# Fitting a minibinder to CcmA, swap by swap

A proline marks this binding site, set in a loop just past a target strand and met by several binder side chains. The target is the cell shape determination protein CcmA from an unclassified Rhodobacter, possibly a single domain of it, and the binder is a 75-residue minibinder.

Target sequence: MINVDDSFTVLGTNVTFEANIKSKSGISIIGTLQGDVDATEISASAGSHVQGDIKALIAELHGSVTGNIHAGLVRVFPTAVIDGDIHCASLSVLPGSVLNGKIIIKGDPKEPAFA

Starting binder: QEYNLSYALREYFGEDYDDEEDEIEIVRPPGRGNKLLVLFKGKFYWFDLETGRFEEPEEDEEELREAFEEYYRRR

Computed backbone of the complex, before any changes:
């Protein structure tokens, strides 16, 4: 378990990082993460791979996620592939994105909270 | 052109969508451009990512169910 008060970045396009990561601020994922992430803001770059569950207030996803997402607000960008379930209040999607799974939308989309 | 699916669900389905109880299931089948195939309460709908709108399908229900089952978590 990696637990930090500040932002944390998982780097390296050919690197697999095996850890559960918790941050009171943000997590930026550029490479491959095998583990769960829990942060206020999570950003997964194009070409990134998250194999695990995501818990956030805000998740901005350009890469792939295999696992379940619990967030207040989820934005799914054109390069993203989401394979798993999404629990959120606000879900935004852009053309090109791939979503496969159950979508559970609960709460006020204007007031995102941890789901 | 970013569209909010949470608002689109409530606008299209109105009171039929209960945000405490209901769920939808989604796949992205190939060959349909930027459209998501959505299953809600046993019925299929398209969500057009270019317009941000739900549409009732013109395809037969059996055809859509076969496409859905082929791509839903079993690509």
């Amino acid at each position: 378990m990696i637990n930090v008060d500040d932002s944390f970045t998982v780097l390296g396009t050919n690197v697999t990082f095996e850890a559960n990561i918790k941050s009171k601020s943000g997590i930026s994922i550029i490479g491959t993460l095998q583990g769960d992430v829990d942060a206020t803001e999570i950003s997964a770059s194009a070409g990134s791979h998250v194999q695990g569950d995501i818990k956030a207030l805000i998740a901005e996803l350009h890469g792939s996620v295999t696992g379940n997402i619990h967030a207040g607000l989820v934005r799914v960008f054109p390069t993203a592939v989401i394979d798993g379930d999404i629990h959120c209040a606000s879900l935004s999607v852009l053309p090109g994105s791939v979503l496969n799974g159950k979508i559970i939308i609960k709460g006020d989309p204007k007031e995102p909270a941890f789901a | 052109q970013e569209y909010n699916l949470s608002y689109a669900l409530r606008e299209y389905f109105g009171e039929d969508y209960d945000d405490e109880e209901d769920e939808i299931e989604i796949v992205r089948p190939p060959g349909r451009g930027n459209k998501l195939l959505v299953l809600f309460k046993g019925k299929f709908y398209w969500f057009d990512l270019e317009t941000g709108r739900f549409e009732e399908p013109e395809e037969d229900e059996e055809e859509l169910r076969e496409a859905f089952e082929e791509y839903y978590r079993r690509r």

That proline, target Pro95, touches binder Asn34, Leu49 and Glu50. The binder's opening residues and first helix meet target Ala89 to Leu94 and Ile105 to Lys110, while its first strand pairs with the backbone of target Gly101 and Ile103.

Every structure here, and every gain, loss or lack of change, is computed rather than measured. Each trial makes a swap in the best design so far and is compared with that design.

## Trial 1

What follows from p.Ile26Tyr, in the binder's first strand?

Prediction: The swap is predicted to destabilize the complex, so Ile26 stays. Isoleucine rests against target Leu99 and Ile103 while its backbone hydrogen-bonds to target Gly101. With tyrosine, the binder cannot be placed reliably. A large ring with a polar tip may be too bulky where the two strands meet.

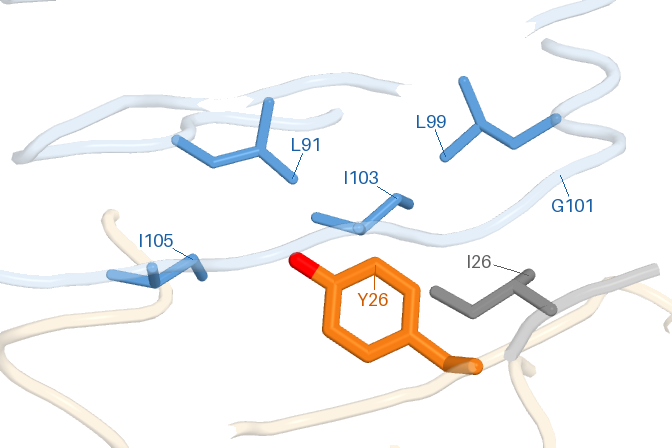
Binder swap p.Ile26Tyr near target Leu91, Leu99, Gly101, Ile103 and Ile105, with the old side chain gray, the new one orange and target residues blue. These views use one predicted model apiece and draw its polar contacts as dashes; the description keeps to bonds found in a majority of the models.

## Trial 2

How does p.Glu2Arg, a charge reversal near the binder's N-terminus, fare?

Prediction: This variant is expected to be a weaker binder and is set aside. Glu2 forms a salt bridge with target Arg75, hydrogen-bonds to target Ser92 and touches target Leu94. The variant has no dependable modelled position, but arginine would presumably turn attraction to Arg75 into repulsion.

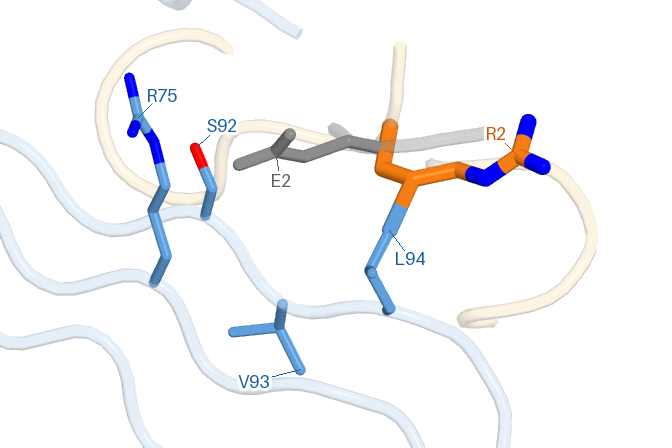
Binder swap p.Glu2Arg with target Arg75, Ser92, Val93 and Leu94.

## Trial 3

What does p.Ser6Arg do in the binder's first helix?

Prediction: Expected binding is about the same, and Ser6 remains. Serine hydrogen-bonds to the backbone of target Ala89 and Leu91 and touches target Ile105. Arginine keeps the Ala89 and Ile105 contacts, exchanges the Leu91 bond for one to target Gly107, and reaches target Pro109.

Among other adjustments, binder Arg10 loses its bond to Gly107 and binder Tyr7 its contact with Pro109. The long side chain seems mostly to take over its neighbours' work.

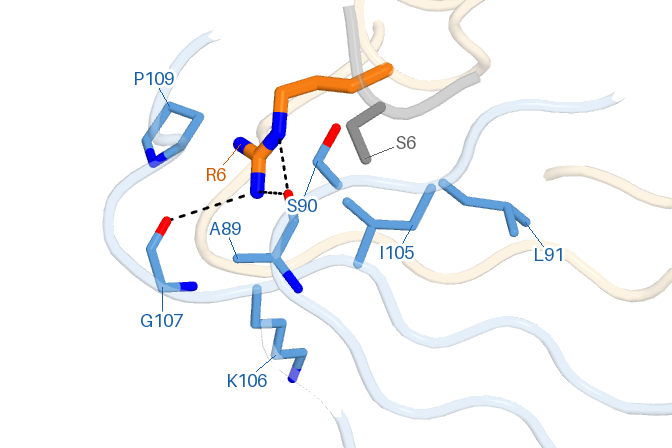
Binder swap p.Ser6Arg among target Ala89, Leu91, Ile105, Gly107 and Pro109.

## Trial 4

What is the effect of p.Tyr7Trp, one step further along that helix?

Prediction: Tryptophan is predicted to destabilize the complex and is not kept. Tyr7 lies against target Pro109 and Lys110, where a flat ring suits the proline and the hydrocarbon stem of the lysine. No trustworthy arrangement emerges for the variant. Its double ring may be the wrong shape for this spot.

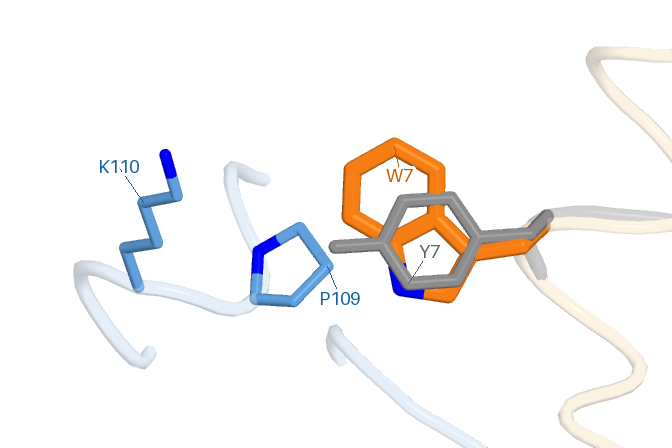
Binder swap p.Tyr7Trp beside target Pro109 and Lys110.

## Trial 5

How does p.Tyr7Phe, which removes only the hydroxyl, compare?

Prediction: It too is expected to give a weaker binder, so Tyr7 stays. Phenylalanine could in principle cover target Pro109 and Lys110, yet the variant's placement is uncertain. With both substitutes faring worse, tyrosine's polar tip may matter, although no hydrogen bond from it to the target accounts for this.

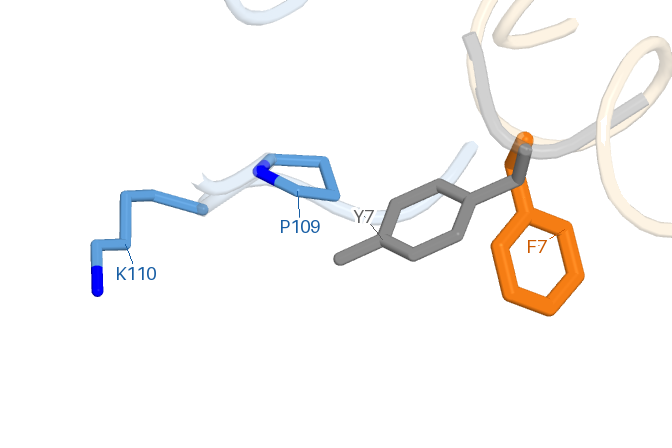
Binder swap p.Tyr7Phe beside target Pro109 and Lys110.

## Trial 6

What happens with p.Leu49Val, in a binder loop facing target Pro95?

Prediction: The swap is predicted to stabilize the complex and joins the best design so far. Leucine touches target Val93 and Pro95. Valine keeps both and adds target Leu94, perhaps because a shorter hydrophobic side chain lets the loop sit closer.

The whole binder also shifts. Binder Leu5 gains contact with target Ile105, binder Ser6 trades Ile105 for target Ser90, and binder Tyr17 hydrogen-bonds to the backbone of target Gly107. Binder Tyr3 loses its backbone bond to target Val93, and binder Glu23 no longer rests on target Lys102. In this new position, binder Ile24 and Ile26 pair with target Ile105 and Ile103, having previously paired with Ile103 and Gly101. The benefit may therefore extend well beyond the swapped residue.

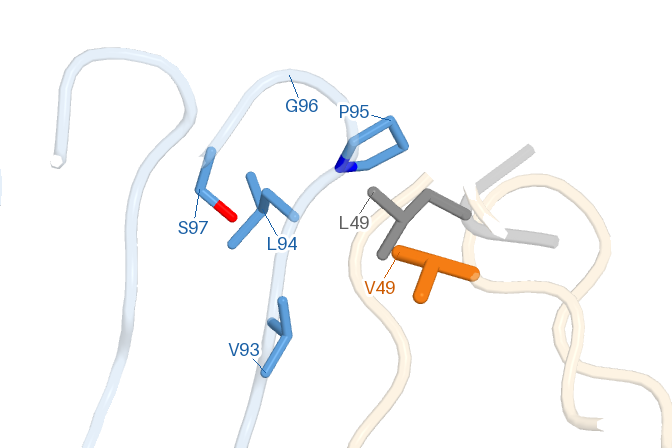
Binder swap p.Leu49Val with target Val93, Leu94, Pro95, Gly96 and Ser97.

## Trial 7

What comes of p.Glu55Ser, in the binder's fourth strand?

Prediction: The complex is predicted to be about as stable as before, and Glu55 is retained. Neither side chain has a lasting contact with the target, which fits the neutral result. Elsewhere, binder Leu9 gains contact with target Ile105, while the links from binder Ser6, Tyr17 and Glu25 to target Ser90, Gly107 and Lys102, respectively, loosen.

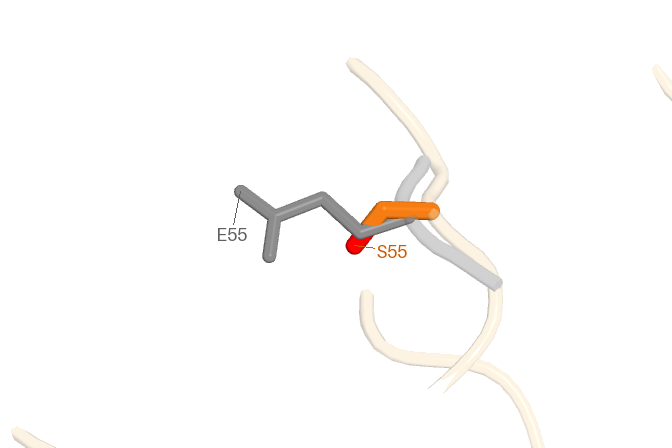
Binder swap p.Glu55Ser, with no target residue near enough to draw.

## Trial 8

How does the design respond to p.Tyr17Phe, in the loop after the binder's first helix?

Prediction: The variant is expected to be a far weaker binder and is dropped. Tyr17 hydrogen-bonds to the backbone of target Gly107. Phenylalanine lacks the hydroxyl for this, and no reliable complex is found. That bond is an incomplete explanation, since it also disappears in trial 7 without evident cost. The hydroxyl may additionally help shape the binder's own loop.

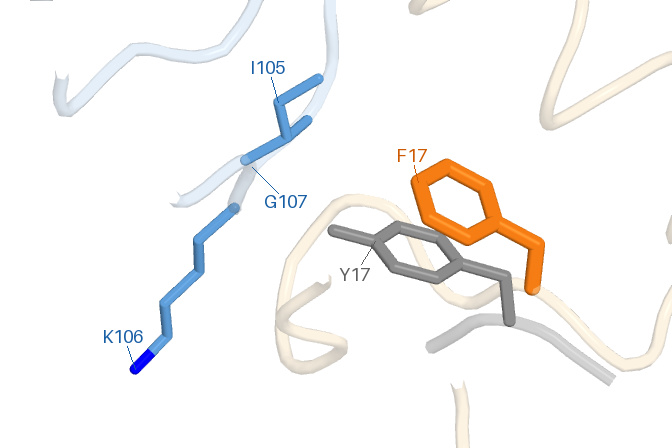
Binder swap p.Tyr17Phe, overlaid on the earlier design's pose, with target Ile105, Lys106 and Gly107.

## Trial 9

What does p.Glu25Ala do in the binder's first strand?

Prediction: Alanine is predicted to destabilize the complex, so Glu25 stays. Glutamate lies along target Lys102 and forms a salt bridge with it, whereas alanine only grazes target Ile103 and Ile104. Binder Ser6 and Tyr17 also lose their respective contacts with target Ser90 and Gly107. Because trial 7 tolerates losing those contacts and the salt bridge, the side chain's length may count along with its charge.

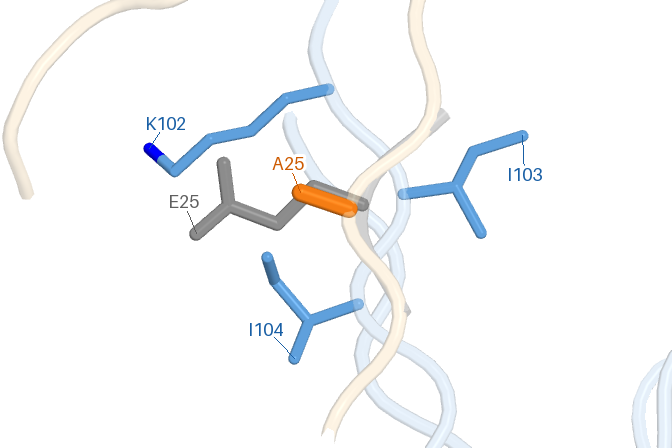
Binder swap p.Glu25Ala with target Lys102, Ile103 and Ile104.

## Trial 10

What results from p.Leu9Arg, in the binder's first helix?

Prediction: A weaker binder is expected, and Leu9 is kept. Leucine only brushes target Ile105. Arginine rests against it and hydrogen-bonds to the backbone of target Ile105 and Gly107. Binder Ile24 also gains contact with Ile105, while binder Tyr17 loses its bond to Gly107. The added contacts do not explain the decline, though partly burying a charge may cost more than they return.

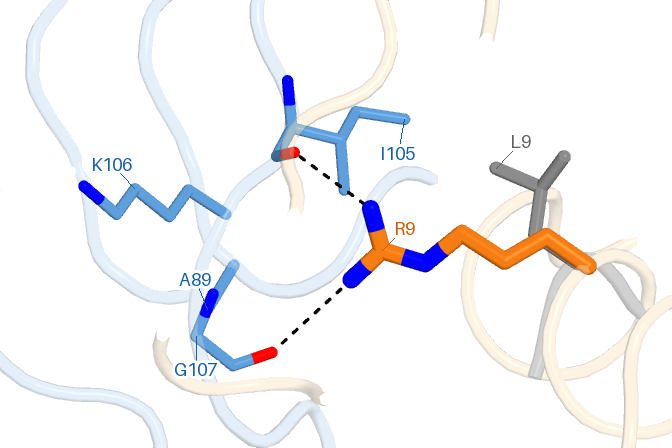
Binder swap p.Leu9Arg with target Ala89, Ile105, Lys106 and Gly107.

## Trial 11

How does p.Tyr17Lys fare in the binder loop near target Gly107?

Prediction: Lysine is predicted to destabilize the complex greatly, and Tyr17 remains. A lysine could in principle donate a hydrogen bond to the Gly107 backbone in tyrosine's place, but the variant has no credible placement. Together with the phenylalanine result, this suggests that the position needs both a rigid ring and a polar tip.

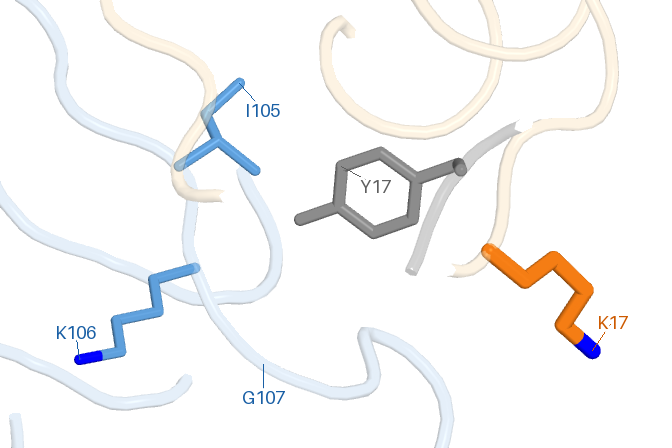
Binder swap p.Tyr17Lys with target Ile105, Lys106 and Gly107.

## Trial 12

What follows from p.Leu5Phe, at the start of the binder's first helix?

Prediction: This design is expected to be a much weaker binder and is not pursued. Leu5 pairs its backbone with target Leu91 and fits its side chain against target Leu91 and Ile105. The variant cannot be positioned with confidence. A broad, rigid ring probably crowds this patch and may disturb the backbone bond.

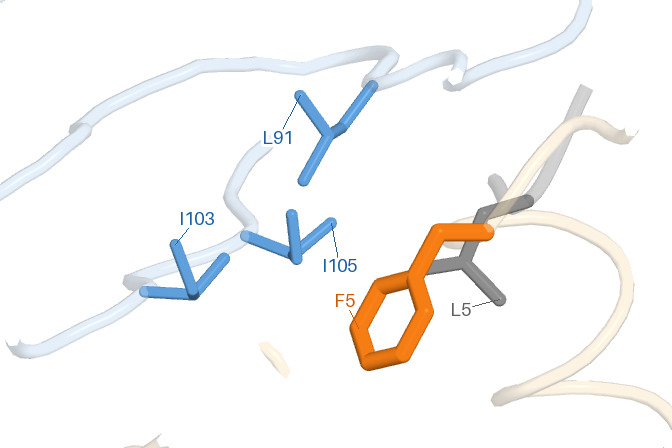
Binder swap p.Leu5Phe with target Leu91, Ile103 and Ile105.

## Trial 13

What is the effect of p.Ile24Leu, an exchange of isomers in the binder's first strand?

Prediction: The swap is predicted to destabilize the complex severely, so Ile24 stays. Its backbone hydrogen-bonds to that of target Ile105, while the leucine variant yields no dependable arrangement. Leucine has the same backbone groups, so the contact alone does not explain this. Isoleucine branches at the beta carbon, which favors an extended strand and may hold the backbone ready to pair.

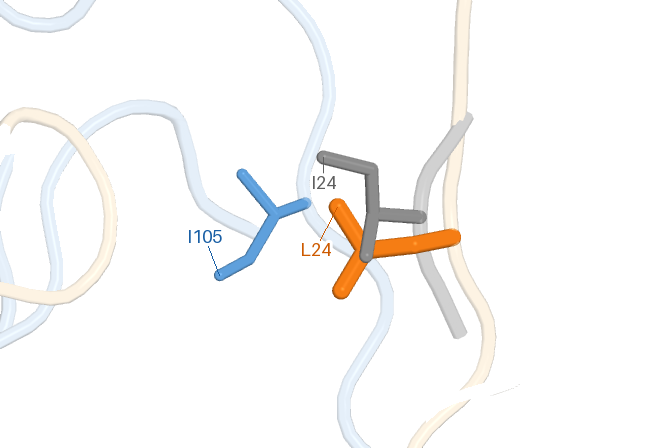
Binder swap p.Ile24Leu, overlaid on the earlier design's pose, with target Ile105.

## Trial 14

What happens with p.Ile26Ala, further along the same strand?

Prediction: The variant is expected to be a stronger binder, and Ala26 is carried forward with Val49. Isoleucine pairs with the backbone of target Ile103 and touches target Ile103 and Ile105. Alanine keeps both interactions with Ile103 and gives up Ile105. Binder Leu5 also loses its side-chain contact with target Leu91, and binder Tyr17 its bond to target Gly107.

These losses do not account for a gain. One reading, consistent with tyrosine's result in the starting design, is that a small side chain lets the paired strands settle more comfortably.

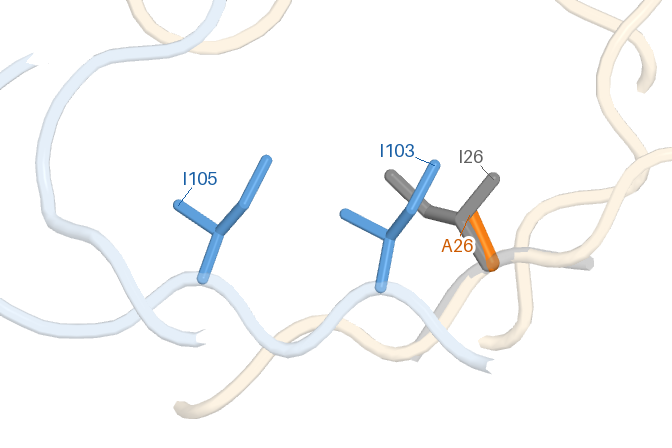
Binder swap p.Ile26Ala with target Ile103 and Ile105.

## Trial 15

What does p.Tyr71Asn do in the binder's second helix?

Prediction: Predicted stability is essentially unchanged, and Tyr71 stays. Tyrosine leans on target Asn100, whereas asparagine only skims target Gly101. Binder Arg28 meanwhile gains contact with target Leu99. Either the ring contributes little or the new contact makes up for it.

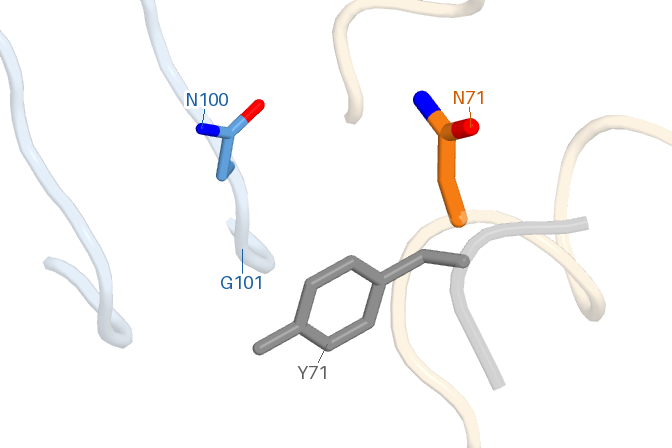
Binder swap p.Tyr71Asn with target Asn100 and Gly101.

## Trial 16

How does p.Arg28Lys fare in the loop after the binder's first strand?

Prediction: Lysine is predicted to stabilize the complex and enters the best design so far. Arginine hydrogen-bonds to the backbone of target Ser97. Lysine preserves that bond and also lies against target Val93 and Leu99, although binder Val27 loses contact with target Lys102. Its slim hydrocarbon stem plausibly suits these nonpolar residues better than arginine's broad guanidinium group does.

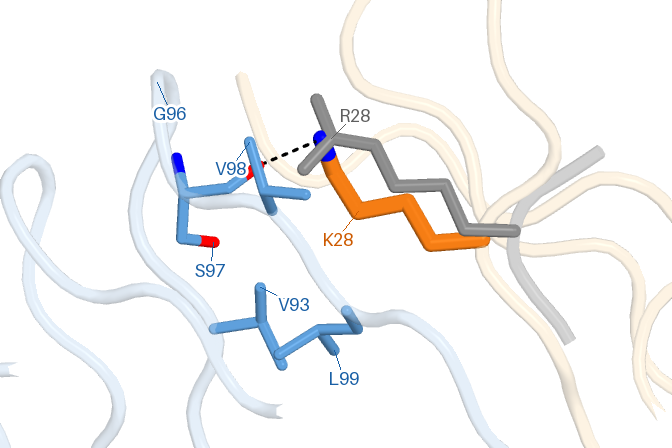
Binder swap p.Arg28Lys with target Val93, Gly96, Ser97, Val98 and Leu99.

## Trial 17

What comes of p.Tyr3Leu, in the binder's N-terminal loop?

Prediction: A far weaker binder is expected, so Tyr3 is retained. Tyrosine makes only glancing contact with target Leu91, Ser92 and Val93, and leucine gains a hydrogen bond from its backbone to Ser92. The contacts leave the large drop unexplained. The ring might help organize the binder's N-terminus.

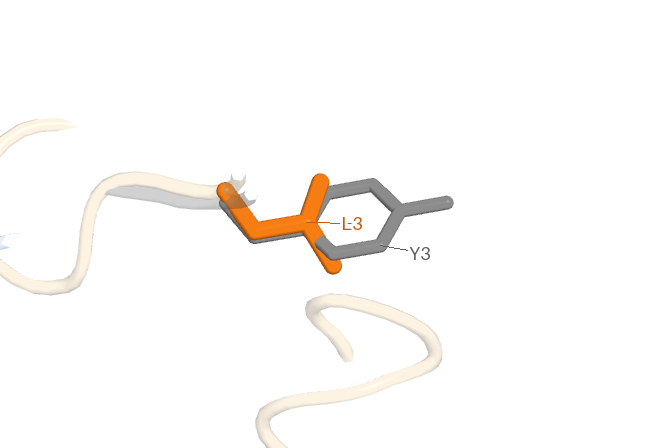
Binder swap p.Tyr3Leu, with no target residue near enough to draw.

## Trial 18

How does the design respond to p.Glu50Ile, next to binder Val49?

Prediction: The variant is expected to bind about equally well, and Glu50 stays. Both side chains rest against target Pro95. The contact probably needs only a few carbon atoms, which either residue supplies.

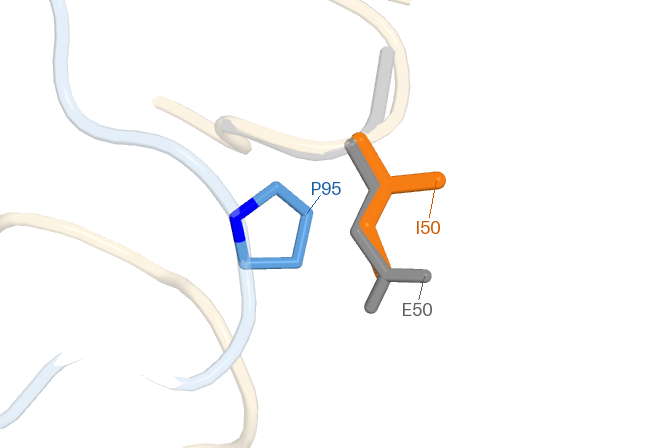
Binder swap p.Glu50Ile beside target Pro95.

## The resulting design

The best design overall carries p.Ile26Ala/p.Arg28Lys/p.Leu49Val. It is expected to be a far stronger binder than the starting design, and its interface is modelled with confidence.

Final binder: QEYNLSYALREYFGEDYDDEEDEIEAVKPPGRGNKLLVLFKGKFYWFDVETGRFEEPEEDEEELREAFEEYYRRR

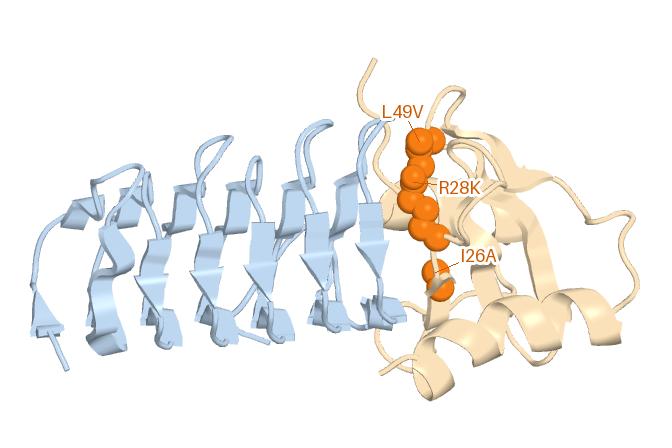
The whole final complex, with the target pale blue, the binder pale orange and the side chains of p.Ile26Ala/p.Arg28Lys/p.Leu49Val as orange spheres.

## What this target wants from a binder

The predictions favor backbone pairing supported by closely fitted side chains. Binder positions 5, 24 and 26 pair with target Leu91, Ile105 and Ile103, and do best with leucine, beta-branched isoleucine and small alanine, respectively. Around target Val93, Pro95 and Leu99, they favor a compact valine at binder position 49 and a lysine at 28 that combines nonpolar contact with a hydrogen bond.

Glutamates at binder positions 2 and 25 complement target Arg75 and Lys102. Tyrosines at binder positions 3, 7 and 17 are preferred to every replacement tried, even where their target contacts are sparse. Binder positions 6, 50, 55 and 71 each tolerate the one alternative tested.

The predictions argue against aromatic bulk at binder positions 5 and 26, arginine at 2 and 9, and leucine at 24. Extra contacts alone are a poor guide here, since every swap that improves predicted binding makes a side chain smaller while keeping its charge or nonpolar character.